Side-chain preferences of a minibinder for HsaB

The binder covers a surface made of a short hydrophobic loop, the end of a helix, and neighboring strands that carry both nonpolar and charged side chains. This surface belongs to HsaB, the reductase subunit of a flavin-dependent monooxygenase from Actinomycetes.

Target sequence: MFVRAVEAPVSNAPSRPATAPRGLPADQFLPLAAALPTGVSVVTSLNVLGAPMGMTSGAVCSLSCEPPLMLVCMGERSRTLTAVLGHGAFCVNVLAADATTLAERFAGRGADKFAGVSWRPGRAGAPVLTEHTVAHLACEVLRTVDGGDHTMVIGLVVEGDGRPDVLPLLYHRRRYAGFPPPP

The binder has 63 residues and includes two short strands followed by two helices.

Starting binder sequence: GDVEFEGLTLNPKLRKEMIEHFEKTLIYLEKRSEKYDDPKDKIAIWIDAAMIQAEELLIELKK

Here is the predicted structure of the unmutated complex.
Amino acid sequence: MFVRAVEAPVSNAPSRPATAPRGLPADQFLPLAAALPTGVSVVTSLNVLGAPMGMTSGAVCSLSCEPPLMLVCMGERSRTLTAVLGHGAFCVNVLAADATTLAERFAGRGADKFAGVSWRPGRAGAPVLTEHTVAHLACEVLRTVDGGDHTMVIGLVVEGDGRPDVLPLLYHRRRYAGFPPPP
Amino acid sequence: GDVEFEGLTLNPKLRKEMIEHFEKTLIYLEKRSEKYDDPKDKIAIWIDAAMIQAEELLIELKK
């Protein structure tokens, strides 16, 4: 489902309770979920200090046209999720084909993900990445839904912009690739 | 003079800017909290956590 959650090692997972809902074991589920190609976004917000927060996600979709809603699924332990819910606003930055390094940066756990990254404050201060993006969608948090080890965040799109001639970054079977036109 | 805050040394200008930031943040968070009346709602929980943190930091900055 999510780049980080799908790739998490399961070797240290606790034993399943005897009465738990049945489903595929994780070692069977994860390769199948990874076969689903996704776009790649960086979800950005602010923490209480006003510092930028962000994480790479492929678990982003357009949920509704009327009203205009985005759905983003974030791990329960994500510090970016904490910032999104506390701040109440976030930006979906849709990554361009040349943005593999940026995607890897925001998928990691480095101390300062925003060092050397070009960005500006957007709606309610949520960072808008100004390079290596196809589009951005500025969202206000409306509500959440529990989704197992992730939280579904539903956001109202209040502003956005795009670059219609810029091609997107794709993610498939744990590899990044640009969406090239045919030669 | 300078003060110590979160492991940083702050000059008076930066200290004042941070005080203003947390004061504005508290006002904003208080308004948001009025929209959420279920204490089990994850949004309500994290608004409360952010307000507590902002209040503690603001007290420290004003010492």
């Amino acid at each position: 489902m999510f780049v980080r959650a799908v790739e998490a090692p399961v070797s240290n997972a606790p034993s399943r309770p005897a009465t738990a809902p049945r489903g595929l074991p994780a070692d069977q589920f994860l390769p199948l979920a990874a076969a689903l190609p996704t776009g790649v976004s960086v979800v950005t917000s602010l923490n209480v200090l006003g510092a930028p927060m962000g994480m790479t996600s492929g678990a982003v979709c357009s949920l509704s046209c009327e009203p205009p809603l985005m759905l983003v699924c974030m791990g329960e332990r994500s510090r970016t999720l904490t910032a999104v819910l506390g701040h109440g606003a976030f930006c979906v930055n849709v990554l361009a084909a040349d943005a593999t390094t940026l995607a890897e940066r925001f998928a990691g756990r480095g101390a300062d993900k925003f060092a050397g990254v070009s960005w500006r404050p957007g709606r309610a201060g949520a960072p808008v990445l100004t390079e290596h993006t196809v589009a951005h969608l500025a969202c206000e948090v409306l509500r959440t839904v529990d989704g197992g080890d992730h939280t579904m965040v539903i956001g109202l799109v209040v502003e956005g912009d795009g670059r219609p001639d810029v091609l997107p970054l794709l993610y498939h079977r744990r590899r990044y690739a640009g969406f090239p036109p045919p030669p | 003079g300078d003060v110590e805050f979160e492991g940083l040394t702050l000059n008076p200008k930066l200290r004042k800017e941070m005080i203003e930031h947390f004061e504005k943040t508290l006002i904003y968070l208080e308004k948001r909290s009025e929209k959420y009346d279920d204490p089990k709602d994850k949004i309500a929980i994290w608004i409360d956590a952010a307000m507590i943190q902002a209040e503690e930091l603001l007290i420290e900055l004003k010492k």

All structures and outcomes described here are computed predictions, and none is a laboratory measurement. Each design is made from the best one so far, called the parent, and compared with it. Substitutions are always in the binder.

Design 1. Gly1Asp changes the binder's first residue, which has no stable contact with the target. The design scores below the parent, and the calculation cannot place it reliably on HsaB. Aspartate adds charge and restricts the backbone more than glycine does, but the contacts do not explain the result.

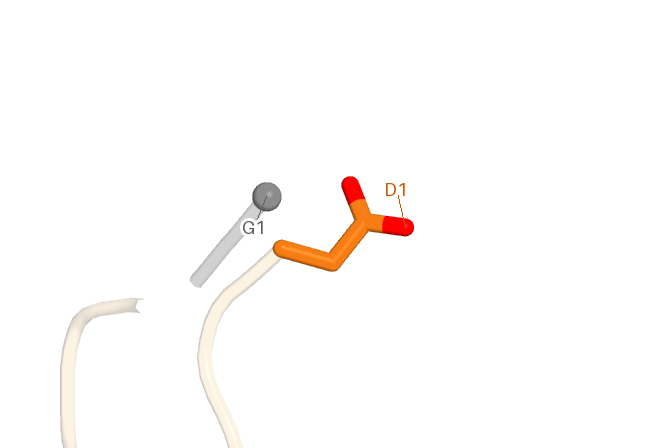
Gly1Asp, with the old side chain in gray and the new one in orange; target residues, blue in close-ups, are too distant to appear here. The close-ups each come from a single predicted structure, whose polar contacts are dashed; the discussion ignores those that don't recur across predictions.

Design 2. Leu29Tyr and Arg32Lys both lie in the first helix. Leu29 grazes target Gly86, while Arg32 hydrogen-bonds to the backbone of target Leu85 and Gly86 and rests against His87 and Gly88. Predicted binding is weaker, and no dependable binding mode emerges. Lysine keeps the positive charge but lacks arginine's broad array of hydrogen-bond donors, which may matter at the end of the target helix. The tyrosine could also contribute.

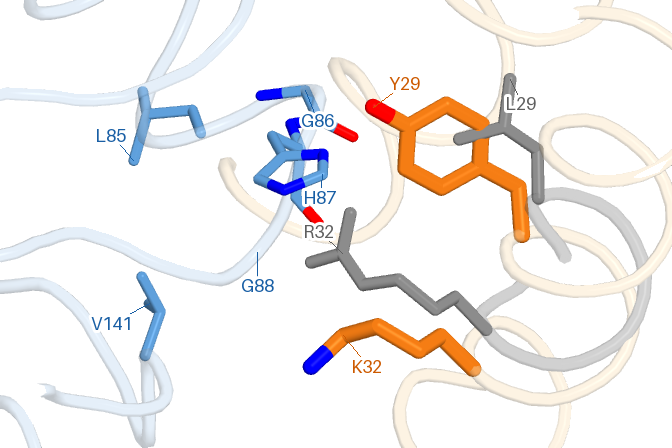
Arg32Lys and Leu29Tyr beside target Leu85, Gly86, His87, Gly88 and Val141.

Design 3. Phe22Tyr and Arg32Glu in the first helix are combined with Ala54Val in the second. Phe22 lies against target Leu49, Arg32 bonds to the end of the target helix, and Ala54 just reaches target Val48. The calculation disfavors the combination and leaves its position uncertain. Glutamate cannot donate arginine's hydrogen bonds, a plausible cost, although it cannot be separated from that of enlarging the other two side chains.

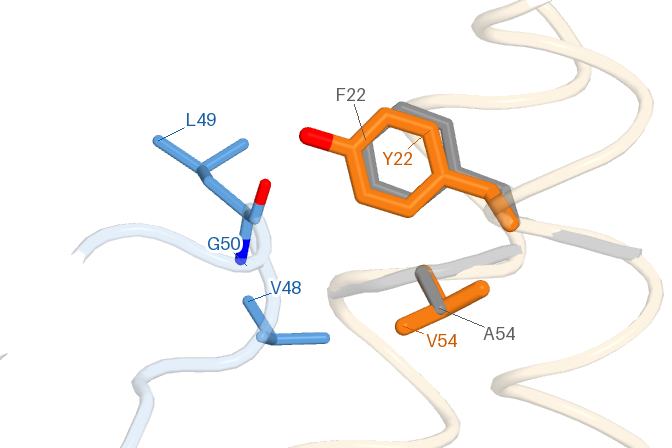
Phe22Tyr and Ala54Val, overlaid on the parent's pose, near target Val48, Leu49 and Gly50.

Design 4. Lys42Arg replaces a second-helix residue that forms salt bridges with target Glu76 and Asp146 and a hydrogen bond with target Thr151. This design scores below the parent and yields no reliable complex. Because the charge is unchanged, the likely issue is shape: lysine's compact amino group may fit among these partners better than arginine's wide, flat tip.

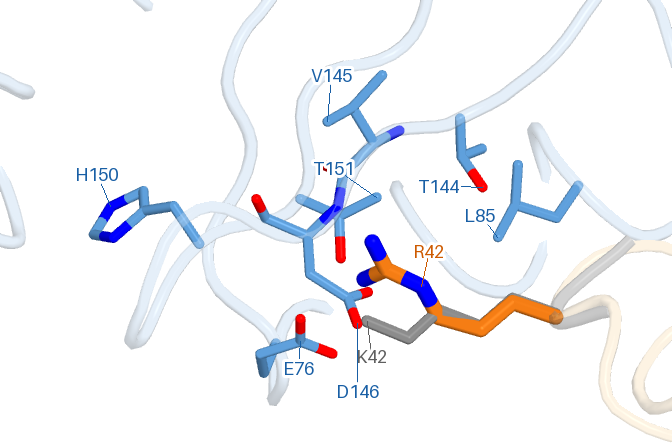
Lys42Arg, overlaid on the parent's pose, among target residues including Glu76, Asp146 and Thr151.

Design 5. Leu29Lys and Ala54Arg put a positive charge on each helix, at positions that lightly touch target Gly86 and Val48, respectively. Binding is predicted to weaken, and the binder's placement becomes unclear. Charged groups are costly to remove from water, so either could be a poor neighbor for this uncharged patch.

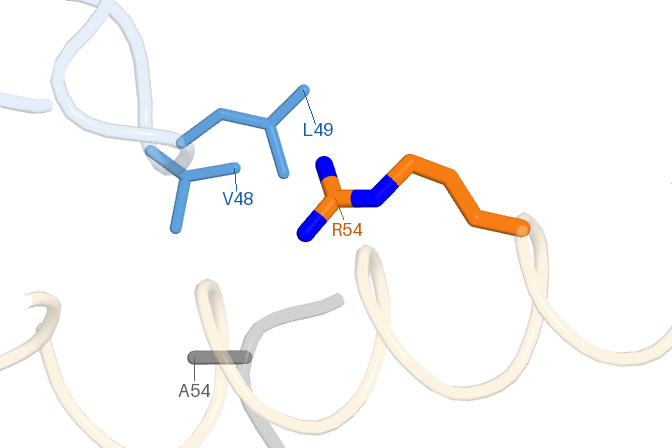
Ala54Arg, overlaid on the parent's pose, next to target Val48 and Leu49.

Design 6. Phe22Thr, Thr25Arg and Leu29Arg run along one face of the first helix. Phe22 sits against target Leu49, while Thr25 and Leu29 skim target Val48 and Gly86, respectively. The set is disfavored by the calculation, with no trustworthy pose from which to read new contacts. Trading nonpolar surface for polar and charged groups probably suits this region poorly, but no single substitution can be blamed.

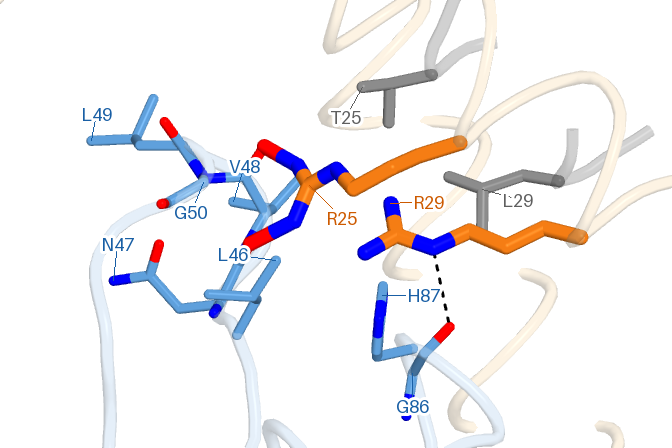
Thr25Arg and Leu29Arg with target residues Leu46 through Gly50, Gly86 and His87.

Design 7. Phe22Tyr is paired with Trp46Arg. Phe22 contacts target Leu49, and Trp46, in the second helix, leans on target Thr82 and Leu85. The pair scores below the parent, which is still the starting design. The modelled complex is unreliable. A charge beside target Leu85 may be unfavorable, as may the added hydroxyl near target Leu49.

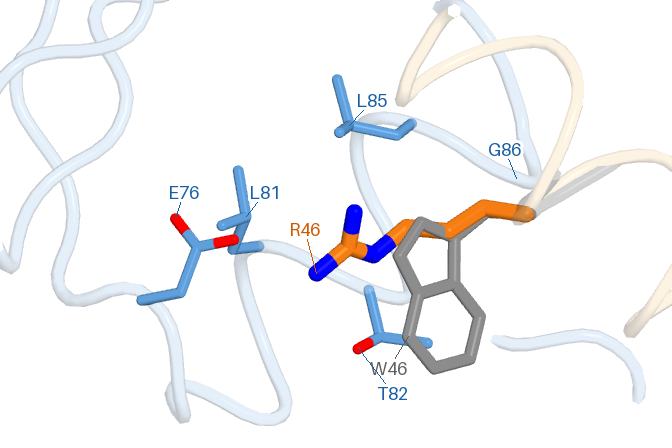
Trp46Arg beside target Glu76, Leu81, Thr82, Leu85 and Gly86.

Design 8. Trp46Ala reduces the large ring system lying on target Thr82 and Leu85 to a methyl group. Predicted binding is stronger, and this design becomes the parent. Ala46 keeps the contact with Leu85 and gives up the one with Thr82. Tryptophan may be too bulky for the space, whereas alanine fits without bringing in the length and charge of the arginine in design 7. A side chain that touches more of the target does not necessarily help more.

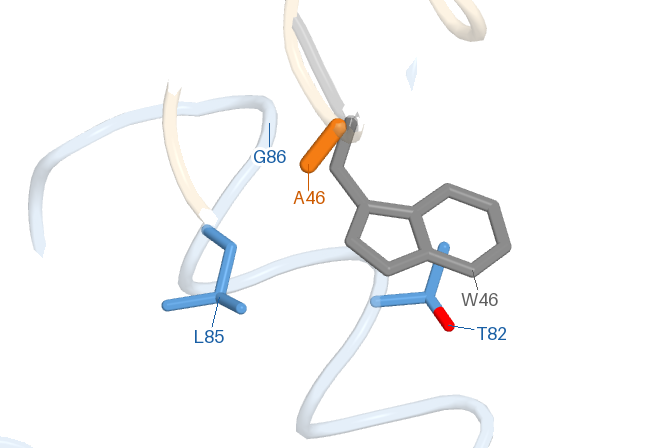
Trp46Ala facing target Thr82, Leu85 and Gly86.

Design 9. Leu57Tyr alters a residue late in the second helix that only brushes target Leu49. The calculation favors the substitution, and it is carried forward. Tyr57 packs against Leu49, and binder Phe5, in the first strand, now does so too. The longer aromatic side chain probably spans a gap that leucine leaves, helping to shield this hydrophobic target residue from water.

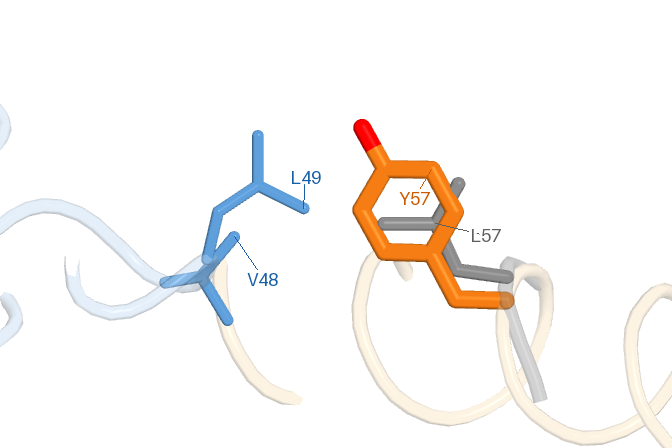
Leu57Tyr next to target Val48 and Leu49.

Design 10. Leu8Met lies in the second strand, Leu14Glu in the first helix and Asp37Pro in the loop between the helices. None of the original residues makes a lasting contact with the target. The design scores above the parent, and all three substitutions are kept. The new residues also lack stable target contacts, but elsewhere binder Glu6 meets target Leu49, binder Phe22 reaches target Val48, and binder Tyr36 hydrogen-bonds to the backbone of target Val141. The effect thus appears indirect. Proline might stiffen the loop beside Tyr36, although no design tests it alone.

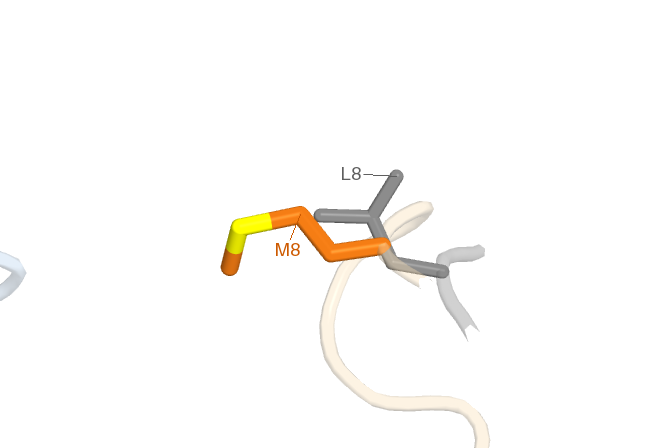
Leu8Met, with no target residue near enough to be shown.

Design 11. Arg32Glu, now by itself, reverses the charge of the residue that hydrogen-bonds to the backbone of target Leu85 and Gly86. Predicted binding is weaker, so arginine stays. Glu32 has no steady partner on the target, and the binder adopts a different pose. Backbone carbonyls at a helix's C-terminal end tend to attract donors and positive charge, and glutamate offers neither, which probably explains the loss.

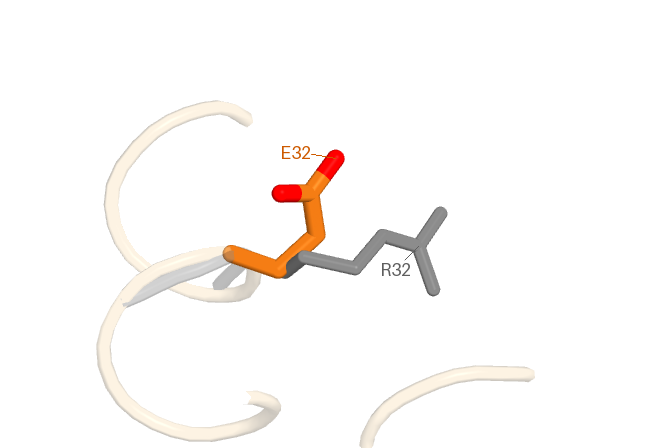
Arg32Glu, with the parent superimposed on the variant's pose and no target residue close enough to draw.

Design 12. Ala50Thr enlarges a second-helix residue that sits at the edge of contact with target Val48. The design scores about level with the parent and is not adopted. Thr50 does pack against Val48, but the benefit may be offset by threonine's polar hydroxyl or its lower preference for helices.

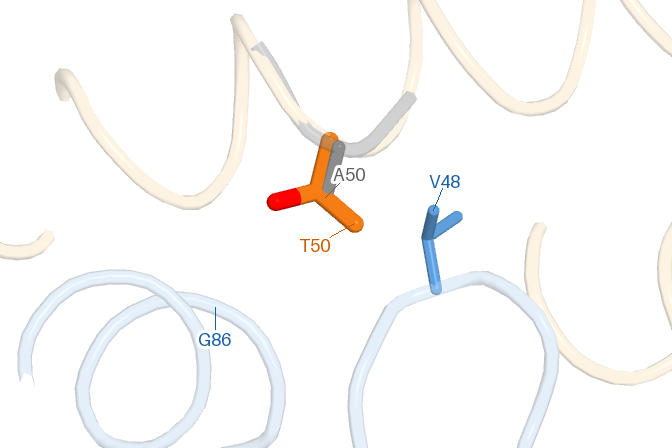
Ala50Thr near target Val48 and Gly86.

Design 13. Phe5Tyr and Tyr57Leu change two aromatic residues: Phe5 rests on target Leu49, and Tyr57 by now covers both target Val48 and Leu49. The design scores far below the parent. Both replacements merely graze Leu49, and binder Phe22 loses its contact with Val48, although binder Ala50 gains one. Design 9 suggests that the return to leucine accounts for some of the drop. The share due to Phe5Tyr is unknown.

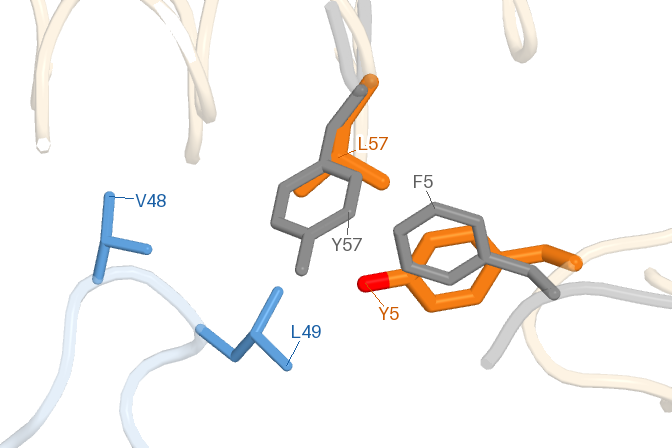
Tyr57Leu and Phe5Tyr around target Val48 and Leu49.

Design 14. Arg32Phe puts an aromatic ring in place of the group that bonds to the backbone of target Leu85 and Gly86. The calculation strongly disfavors it. Phe32 lies against target His87 and Gly88, but the hydrogen bonds are gone. Farther away, binder Glu6 loses contact with target Leu49, and binder Phe22 and Tyr57 with target Val48. Taken with design 11, this suggests that arginine's hydrogen bonds help position the whole binder.

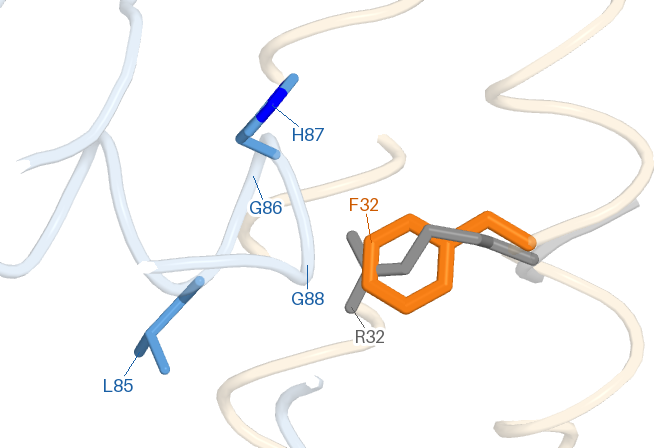
Arg32Phe beside target Leu85, Gly86, His87 and Gly88.

Design 15. Phe22Leu and Ser33Ala are both in the first helix. Phe22 presses on target Val48 and Leu49, while Ser33 has no consistent target contact. Binding is predicted to be stronger, making this design the new parent. Leu22 touches Val48 and Leu49 only lightly, and Ala33 stays out of the interface. However, binder Met18 now packs against Leu49, and binder His21 gains hydrogen bonds to the backbone of target Leu49 and Gly50. The smaller leucine may let its neighbors approach the loop, and alanine may stabilize the helix; either or both could be responsible.

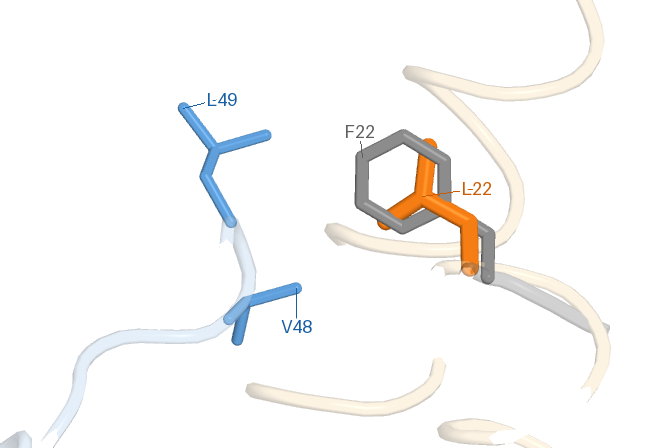
Phe22Leu facing target Val48 and Leu49.

Design 16. Thr25Val and Ala54Val place a valine in each helix, at positions that scarcely touch target Val48. The design scores below the parent. The binder shifts to another pose, in which neither valine keeps a target contact. Losing the hydroxyl at position 25 or adding branched bulk at position 54 may upset the fit.

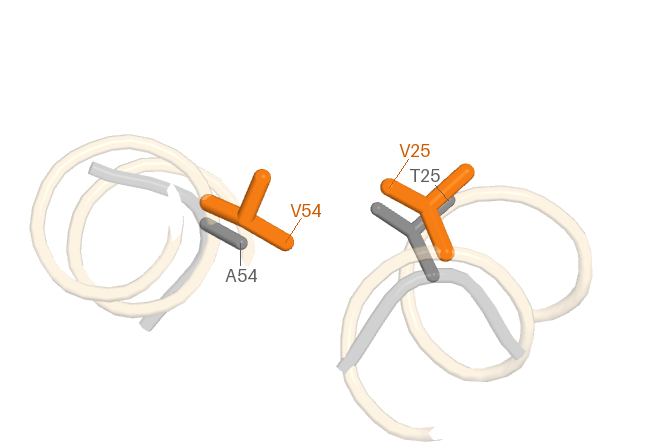
Thr25Val and Ala54Val, with the parent superimposed on the variant's pose and no target residue close enough to draw.

Design 17. Leu29Phe enlarges the first-helix residue that skims target Gly86. Predicted binding is essentially unchanged, and the parent is retained. Phe29 reaches target Val48, but as in design 12, the added contact brings no clear advantage. The position seems to tolerate either nonpolar side chain.

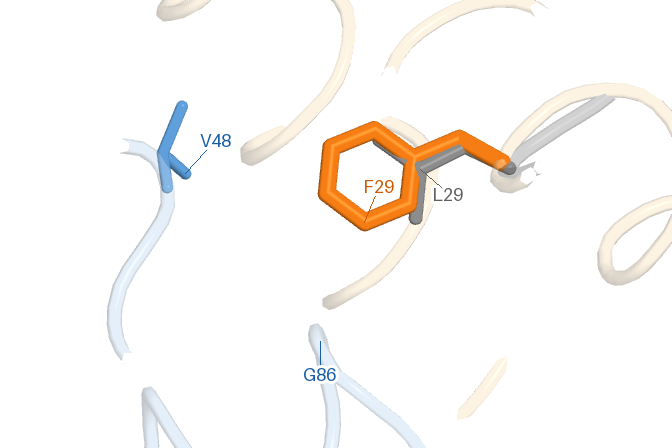
Leu29Phe near target Val48 and Gly86.

The best design overall is design 15, which scores far above the start and has a confidently predicted interface. It carries Leu8Met, Leu14Glu, Phe22Leu, Ser33Ala, Asp37Pro, Trp46Ala and Leu57Tyr.

Final binder sequence: GDVEFEGMTLNPKERKEMIEHLEKTLIYLEKRAEKYPDPKDKIAIAIDAAMIQAEEYLIELKK

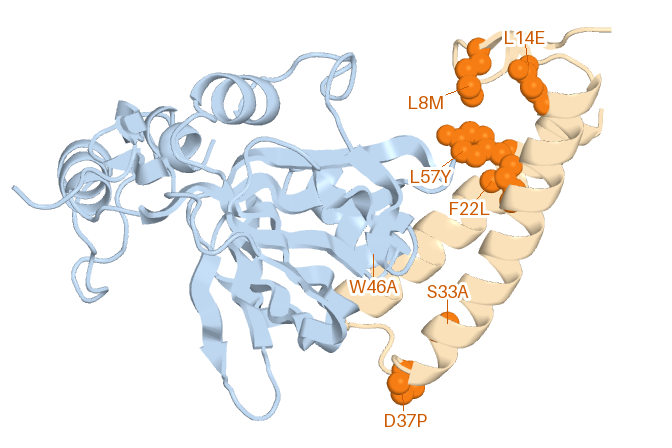
The final complex, with the target in pale blue, the binder in pale orange and side chains that differ from the start as orange spheres.

At the target's Val48 and Leu49 loop, the predictions favor a largely nonpolar enclosure combined with backbone hydrogen bonds. Binder Phe5, Glu6, Met18, His21 and Tyr57 surround Leu49, and His21 also bonds to the loop's backbone. Tyrosine is preferred to leucine at binder position 57, while leucine at position 22 is favored in the company of Ala33.

At the target helix, the predictions favor arginine at binder position 32, donating hydrogen bonds to the backbone of target Leu85 and Gly86, and a small nonpolar residue at binder position 46, against Leu85. Binder Tyr28 adds a bond to the backbone of target His87. On the target strands, they favor lysine at binder position 42, meeting target Asp146 and Thr151. Nearby, binder Ile43 lies on target Val141, Arg143 and Thr144, and binder Tyr36 bonds to the backbone of target Val141 and Leu142, though no alternatives to Tyr28, Tyr36 or Ile43 are tested.

The clearest things to avoid in the binder, according to the calculation, are glutamate or phenylalanine at position 32, arginine at 42 and tryptophan at 46. Positive charges at positions 25, 29 and 54, and valine at 54, appear only in disfavored combinations, so the evidence against each is less direct. Extra contact with target Val48 from binder position 29 or 50 is tolerated, but is not predicted to strengthen binding.